Mutating a nanobody against L-rhamnose mutarotase

The target is a bacterial L-rhamnose mutarotase: MKRYCQTLELYNDSELIRAYVAEHQHVWPEIKAGIREVGILDMQIYIHEHTLFMIVDTVDEFDWIKDNERLAKLPRQAEWEAYMSRFQRSLPGQASHEKWKMMERIFKL

The starting binder is a nanobody of 121 residues: QVQLVETGGGLVQPGGSLRLSCTASGYIPNVFAMNWVRQAPGKGLEWLSGIFVRSGRIYYVDSVKGRFTISRDNAKNTLYLQMNSLQPDDTAVYFCARDLHPSRGIGFHYWGQGTQVTVSS

This is the structural model for those sequences.
């Protein structure tokens, strides 16, 4: 099992933050199915203020780049990404799908 | 059934301008946001800009900020996108889309058919 940890900033807008949280109570079935299909075993998203933290656990053979490229082509994934990008702060020169930043583990017990 | 219809696409030279319009054929209740989304050849969907109806706030993806301006005319039930300083990378099919209140959990509920924008010499 591999573990990936990532962070992302939402726009600091209370209406948008509330909507983002509400949408994650009703994630589309197609989105969840695609995530499982590519070998993601578990996915959790946490929020503090307007900062997100995501934990992704995968099968051992998971390739972050290749399998996320495959995921992006599955049913409704492109629509979901476009829909979610409205809440997610982008930086100059950053592609929309690159807004999640990989985090370095600095300690493991 | 209410339809969204985009107009104003076409062929334009680099540096040129276009104004897209999106008119709804009837009233759509409970709109959360009114949006422009594009799809370039061989690429996925890219959200460009939206007006959040309750707050009136407007957001843009950074690649179009300063060049594109979203606006609306509620009396005409029309959403606009003014596109200036167009470059070949702006070539895409442009869609308007509306989503209803998040409690519906469906995403973009209404889509237009799209209008082609081509930027080339």
């Amino acid at each position: 099992m591999k573990r990936y940890c990532q962070t992302l900033e939402l726009y600091n807008d209370s209406e948008l933050i509330r909507a983002y949280v509400a949408e994650h109570q009703h994630v589309w079935p197609e989105i969840k199915a695609g995530i499982r299909e590519v070998g993601i075993l578990d996915m959790q998203i946490y929020i503090h203020e307007h900062t997100l933290f995501m934990i992704v656990d995968t099968v051992d053979e998971f390739d972050w780049i290749k399998d996320n490229e495959r995921l992006a082509k599955l049913p409704r994934q492109a629509e979901w990404e476009a829909y979610m990008s409205r809440f997610q702060r982008s930086l100059p020169g950053q592609a929309s799908h690159e807004k999640w930043k990989m985090m370095e583990r600095i300690f493991k017990l | 059934q209410v339809q969204l219809v985009e107009t104003g696409g076409g062929l334009v030279q680099p540096g040129g301008s276009l104004r897209l319009s999106c008119t709804a054929s009837g009233y759509i209740p409970n709109v959360f946001a009114m949006n422009w989304v594009r799809q370039a050849p061989g690429k996925g969907l890219e959200w460009l800009s939206g007006i959040f109806v309750r707050s009136g706030r407007i957001y843009y993806v950074d690649s179009v900020k300063g060049r594109f301006t979203i606006s609306r005319d509620n009396a005409k039930n029309t959403l606009y996108l003014q596109m200036n300083s167009l470059q070949p990378d702006d070539t895409a099919v442009y869609f308007c889309a509306r989503d209803l209140h998040p409690s519906r959990g469906i995403g973009f509920h209404y889509w237009g058919q799209g209008t082609q924008v081509t930027v080339s010499s």

The site is largely helical. One stretch of the target supplies Glu15, Leu16, Ala19 and Glu23, and another supplies Glu79, Ala82, Tyr83 and Arg86. Loops add residues such as Tyr11, Asp13, His26, Trp28, Arg76 and Pro92.

The structures and outcomes here are all predictions, with no affinity measurements behind them. Each trial alters the best design so far, called the template. Residues are numbered sequentially along each chain, not by an antibody scheme.

1. What does R57Y do in CDR2, where the binder's Arg57 lies against the target's Asp13 and forms a salt bridge with it? The variant ranks lower than the starting design, which remains the template. The model cannot place it on the target with confidence, but a likely cause is that neutral tyrosine has no charge to pair with the aspartate.

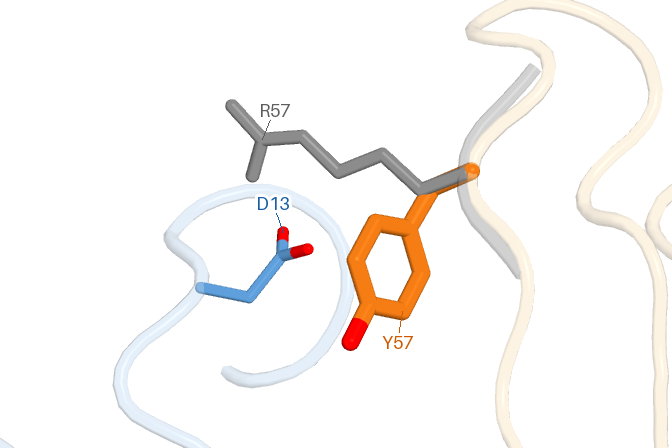
R57Y is overlaid on the earlier design's pose, with the old side chain in gray, the new one in orange and the target's Asp13 in blue. Throughout, dashed lines are the polar contacts of just the one model drawn; a bond that most other predictions lack is treated as absent in the text.

2. The binder's Phe32, in CDR1, rests on the target's Glu15 and Ala19, so how does F32L fare? It is computed to be unfavorable and is dropped. No reliable binding pose emerges. Leucine is still hydrophobic, but it may cover this helix less well than a broad, flat ring.

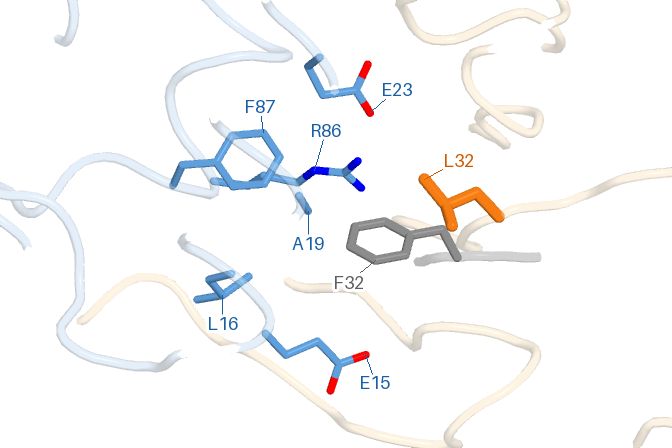
F32L is shown among target residues including Glu15, Leu16 and Ala19.

3. What happens with N35Y, at a CDR1 asparagine that only grazes the target's Arg86? The result is a predicted loss, so Asn35 stays. The variant's placement is uncertain, and the old contact explains little, though tyrosine may be too bulky for the base of this loop.

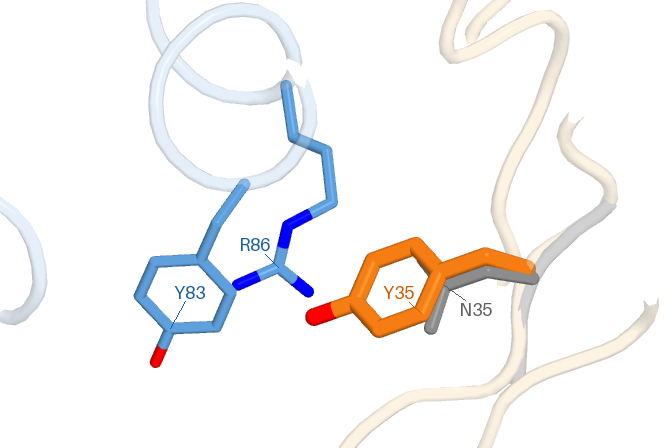
N35Y is laid onto the earlier pose beside the target's Tyr83 and Arg86.

4. How does I106F affect CDR3, where Ile106 lightly brushes the target's Trp28 and Arg76? It brings a large predicted gain, and the variant becomes the template. Phe106 makes a backbone hydrogen bond to Arg76. The binder's Gly105 switches its backbone hydrogen bond from Trp28 to Arg76, and its Ser103 gains one to the target's Glu23. Since these links involve the backbone, the ring may help by settling the loop into a better position.

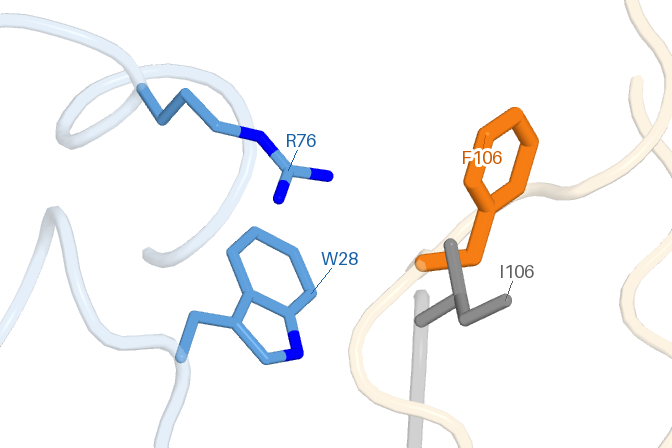
I106F appears with the target's Trp28 and Arg76.

5. What comes of S103D, which adds a negative charge where CDR3's Ser103 has a backbone hydrogen bond to the target's Glu23? The ranking is essentially unchanged, and the template keeps serine. Asp103 makes the same bond, while the binder's Trp111 comes to rest on the target's Glu79. A backbone bond need not depend on the side chain, which may explain the tolerance.

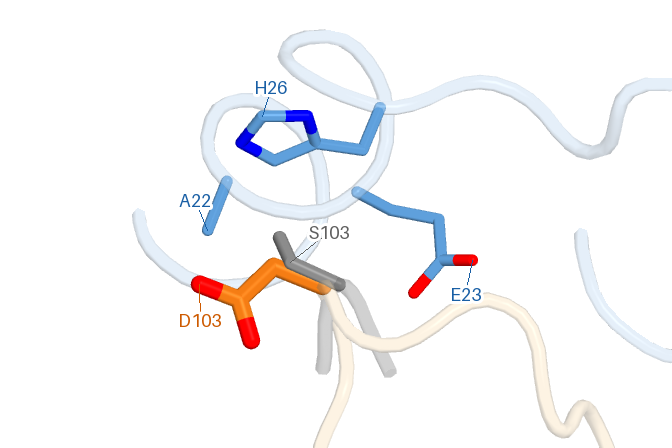
S103D is drawn with the target's Ala22, Glu23 and His26.

6. Does a hydroxyl matter when F32Y adds it to the CDR1 ring lying on the target's Glu15 and Ala19? By the model, this variant is far less likely to bind, and it is set aside. There is no dependable structure to inspect. The longer, more polar side chain may crowd the interface or bury its hydroxyl without a partner.

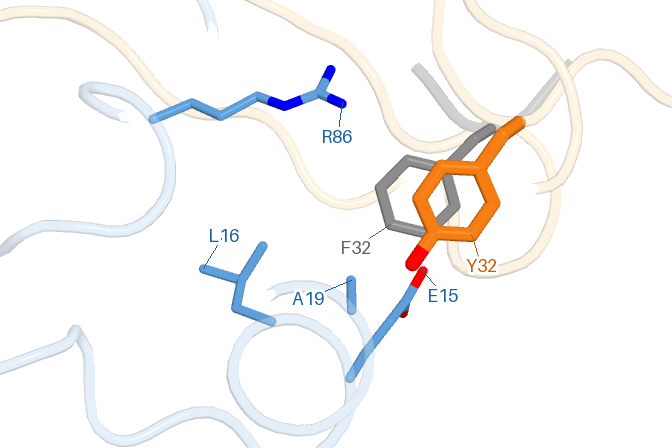
F32Y is seen with the target's Glu15, Leu16, Ala19 and Arg86.

7. Gly107 in CDR3 makes only glancing contact with the target's Trp28, Arg76, Glu79 and Tyr83, so what follows from G107N? The variant ranks far lower, and glycine is retained. The model settles on no clear pose. Asparagine may lack room among those residues, or the loop may need backbone angles that glycine adopts most easily.

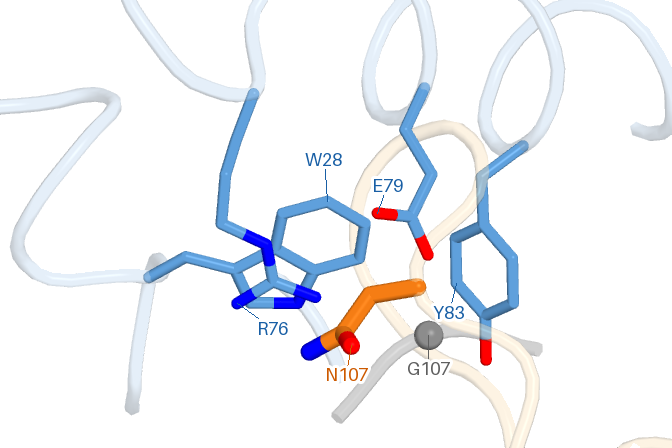
G107N is superimposed on the earlier pose with the target's Trp28, Arg76, Glu79 and Tyr83.

8. With Phe106 now in the template, how does F32L fare at the binder's contact with Glu15 and Ala19? The predicted loss is large, and Phe32 stays. Once again the complex cannot be modelled with confidence, which suggests that the altered CDR3 does not make up for removing the CDR1 ring.

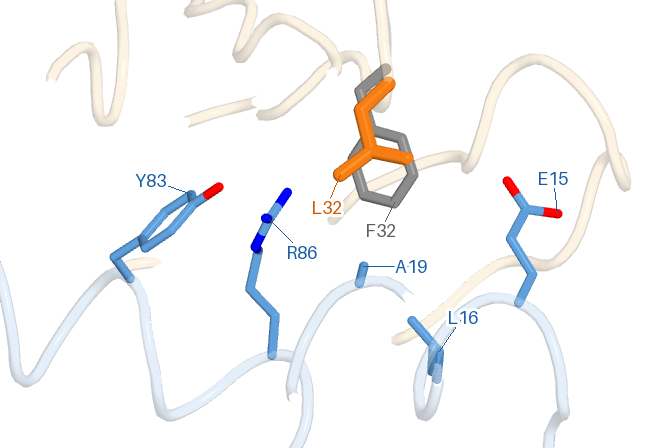
F32L is pictured with the target's Glu15, Leu16, Ala19, Tyr83 and Arg86.

9. What is the effect of F52N, which puts a small amide where CDR2's Phe52 presses on the target's Leu16 and Arg86? It is computed to be strongly unfavorable and is not kept. Asn52 merely skims those two residues, along with Asp13 and Glu15. The binder's Phe32 picks up Leu16 and Arg86, but CDR3 loses its backbone hydrogen bonds to Glu23 and Arg76. Removing the hydrophobic ring probably changes how the whole nanobody sits.

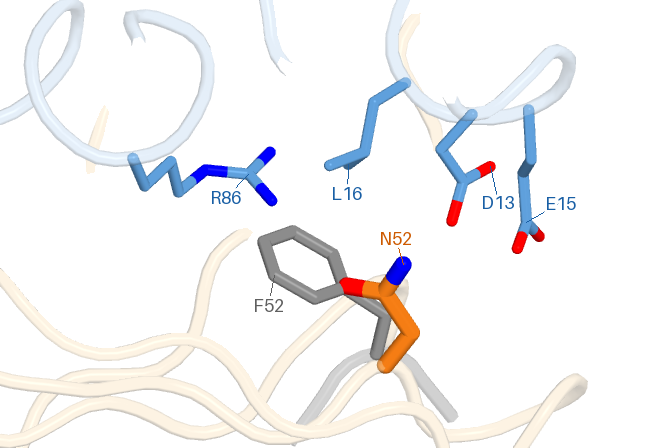
F52N is shown with the target's Asp13, Glu15, Leu16 and Arg86.

10. CDR3's Phe108 nestles against the target's Ala82, Tyr83 and Arg86, so how does F108Y compare? It ranks far below the template, which is left as it was. With no trustworthy pose, the reason is a guess: a ring already tucked against a helix may have no space for a hydroxyl.

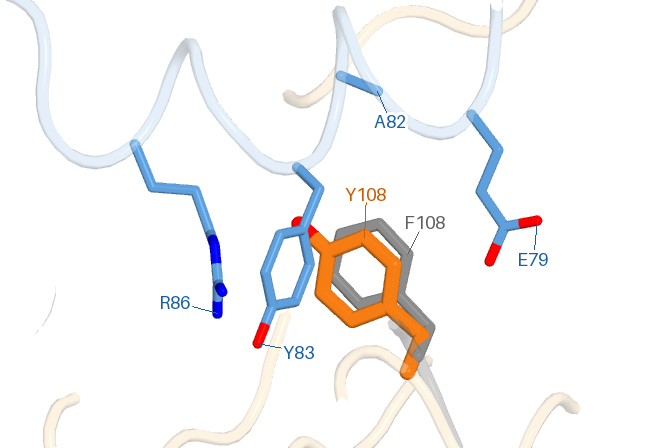
F108Y is placed on the earlier pose with the target's Glu79, Ala82, Tyr83 and Arg86.

11. What about F32I, which offers the target's Glu15 and Ala19 a branched side chain in place of the CDR1 ring? The model finds it much less likely to bind, and it is discarded. Its position on the target is unresolved. Leucine, isoleucine and tyrosine all fall short here, so this spot seems to prefer a flat ring with a nonpolar tip.

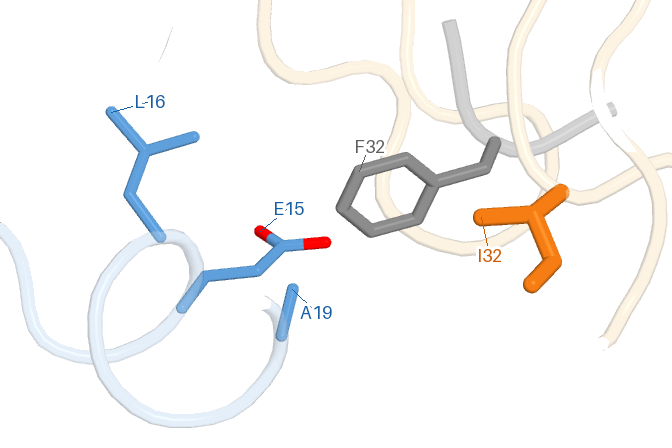
F32I appears beside the target's Glu15, Leu16 and Ala19.

12. How does Y59F play out in CDR2, where Tyr59 touches the target's Tyr11, Asp13 and Leu16 and hydrogen bonds to Asp13? A large predicted loss follows, so tyrosine remains. Phe59 holds only the Leu16 contact, and the binder's Ser103 and Gly105 lose their backbone bonds to Glu23 and Arg76. The hydroxyl probably anchors the ring at Asp13 and helps orient the rest of the binder.

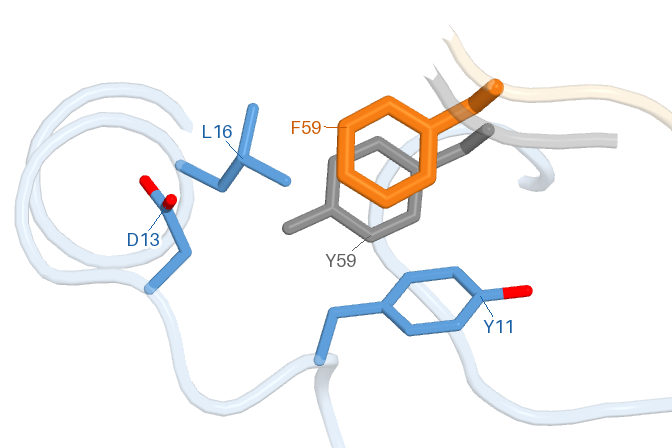
Y59F is drawn with the target's Tyr11, Asp13 and Leu16.

13. What does H101Y change, given that CDR3's His101 has just a faint contact with the target's Tyr83? The mutation is computed to be favorable and joins I106F in the template. Tyr101 itself has no persistent contact with the target. The binder's Ser103 trades its backbone bond to Glu23 for hydrogen bonds to Glu23 and Tyr83, its Phe32 reaches Leu16, and its Pro102 leaves Ala19. The benefit looks indirect, perhaps arising from a reshaped CDR3.

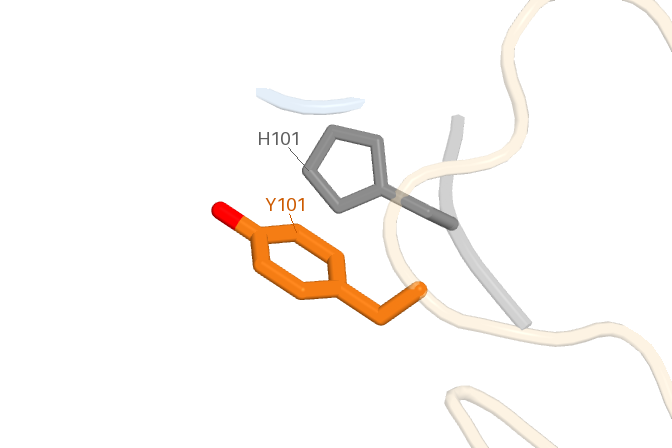
H101Y is shown with no target residue near enough to draw.

14. Gly105 in CDR3 lightly touches the target's Glu23, His26, Trp28 and Arg76, so what does the added methyl of G105A do? The variant ranks far lower and is not carried forward. No convincing complex is predicted. As at position 107, even a small side chain may get in the way or disfavor the turn that the loop needs.

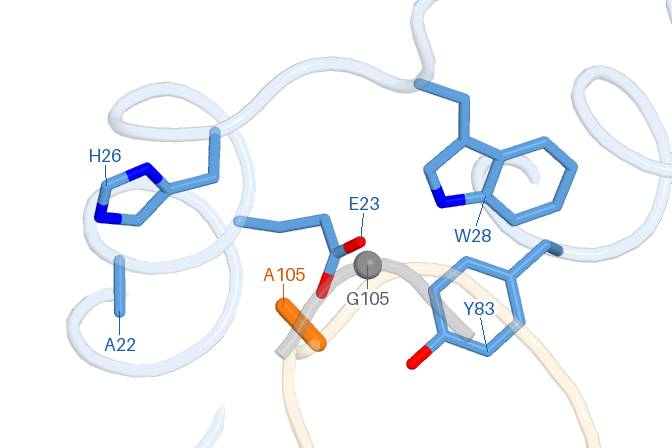
G105A is overlaid on the earlier pose with the target's Ala22, Glu23, His26, Trp28 and Tyr83.

15. How does R57Q fare, putting a neutral amide in place of the CDR2 arginine that forms a salt bridge with the target's Asp13? By the model it is less likely to bind, so Arg57 stays. Gln57 scarcely reaches Asp13, and the salt bridge is gone. Together with R57Y, this points to the positive charge as the useful feature.

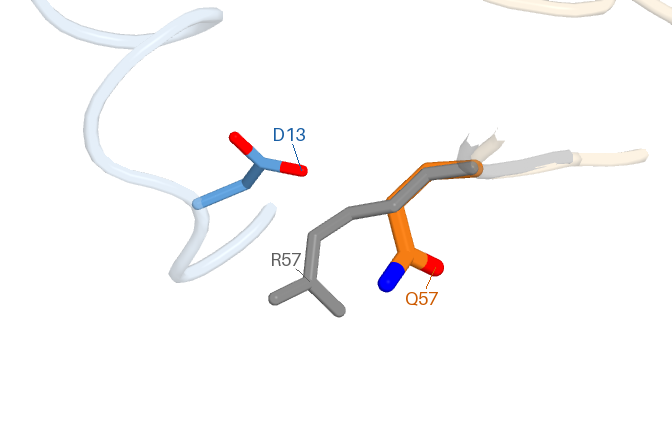
R57Q is seen next to the target's Asp13.

16. Does I58T make a difference at a CDR2 isoleucine that has no lasting contact with the target? It is computed to be highly unfavorable, and the template keeps Ile58. The variant has no reliable pose, and target contacts do not explain the loss. Isoleucine may support the nanobody's own structure between Arg57 and Tyr59.

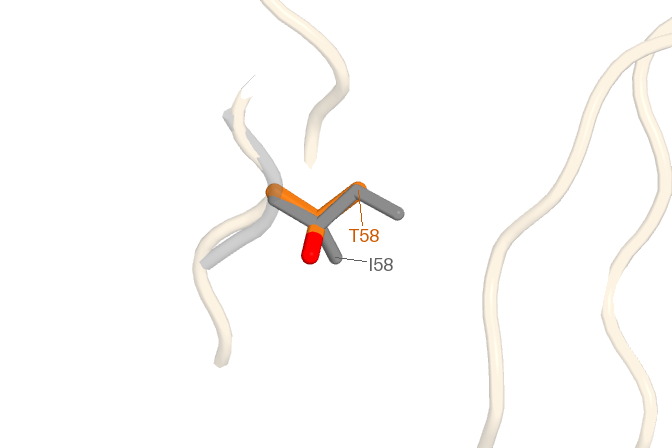
I58T is pictured with no target residue close enough to include.

The best design overall is I106F/H101Y, which ranks far higher than the start and has a confidently predicted interface: QVQLVETGGGLVQPGGSLRLSCTASGYIPNVFAMNWVRQAPGKGLEWLSGIFVRSGRIYYVDSVKGRFTISRDNAKNTLYLQMNSLQPDDTAVYFCARDLYPSRGFGFHYWGQGTQVTVSS

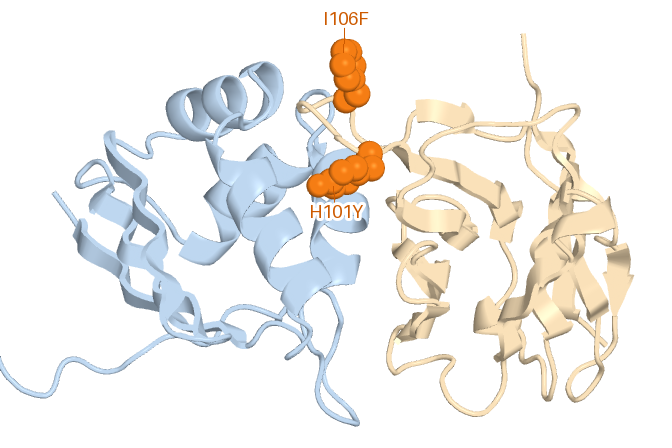
The whole final complex shows the target in pale blue and the binder in pale orange, with the side chains changed by I106F/H101Y as orange spheres.

The predictions favor a binder that lays aromatic rings on this target's helices. The binder's Phe32 covers Glu15, Leu16 and Ala19, its Phe52 meets Leu16, and its Phe108 sits on Ala82, Tyr83 and Arg86. At the target's Asp13, they favor both a positive charge from Arg57 and a hydroxyl from Tyr59. The binder's Asp99 pairs with Arg86, and its framework residues Leu45, Trp47 and Asp62 add contacts, though none of these is varied here.

In CDR3, the model prefers Tyr101 and Phe106, apparently for how they arrange the loop, along with glycine at 105 and 107. The binder's Ser103 ends up hydrogen bonded to the target's Glu23 and Tyr83; aspartate is tolerated there, but is tried only before H101Y.

The changes to avoid, by these predictions, are adding a hydroxyl to Phe32 or Phe108, removing the one on Tyr59, giving up the ring at 32 or 52, neutralizing Arg57, and putting side chains on those CDR3 glycines. Asn35 and Ile58 also outrank the replacements tried, so little contact with the target does not mean that a position is free to change.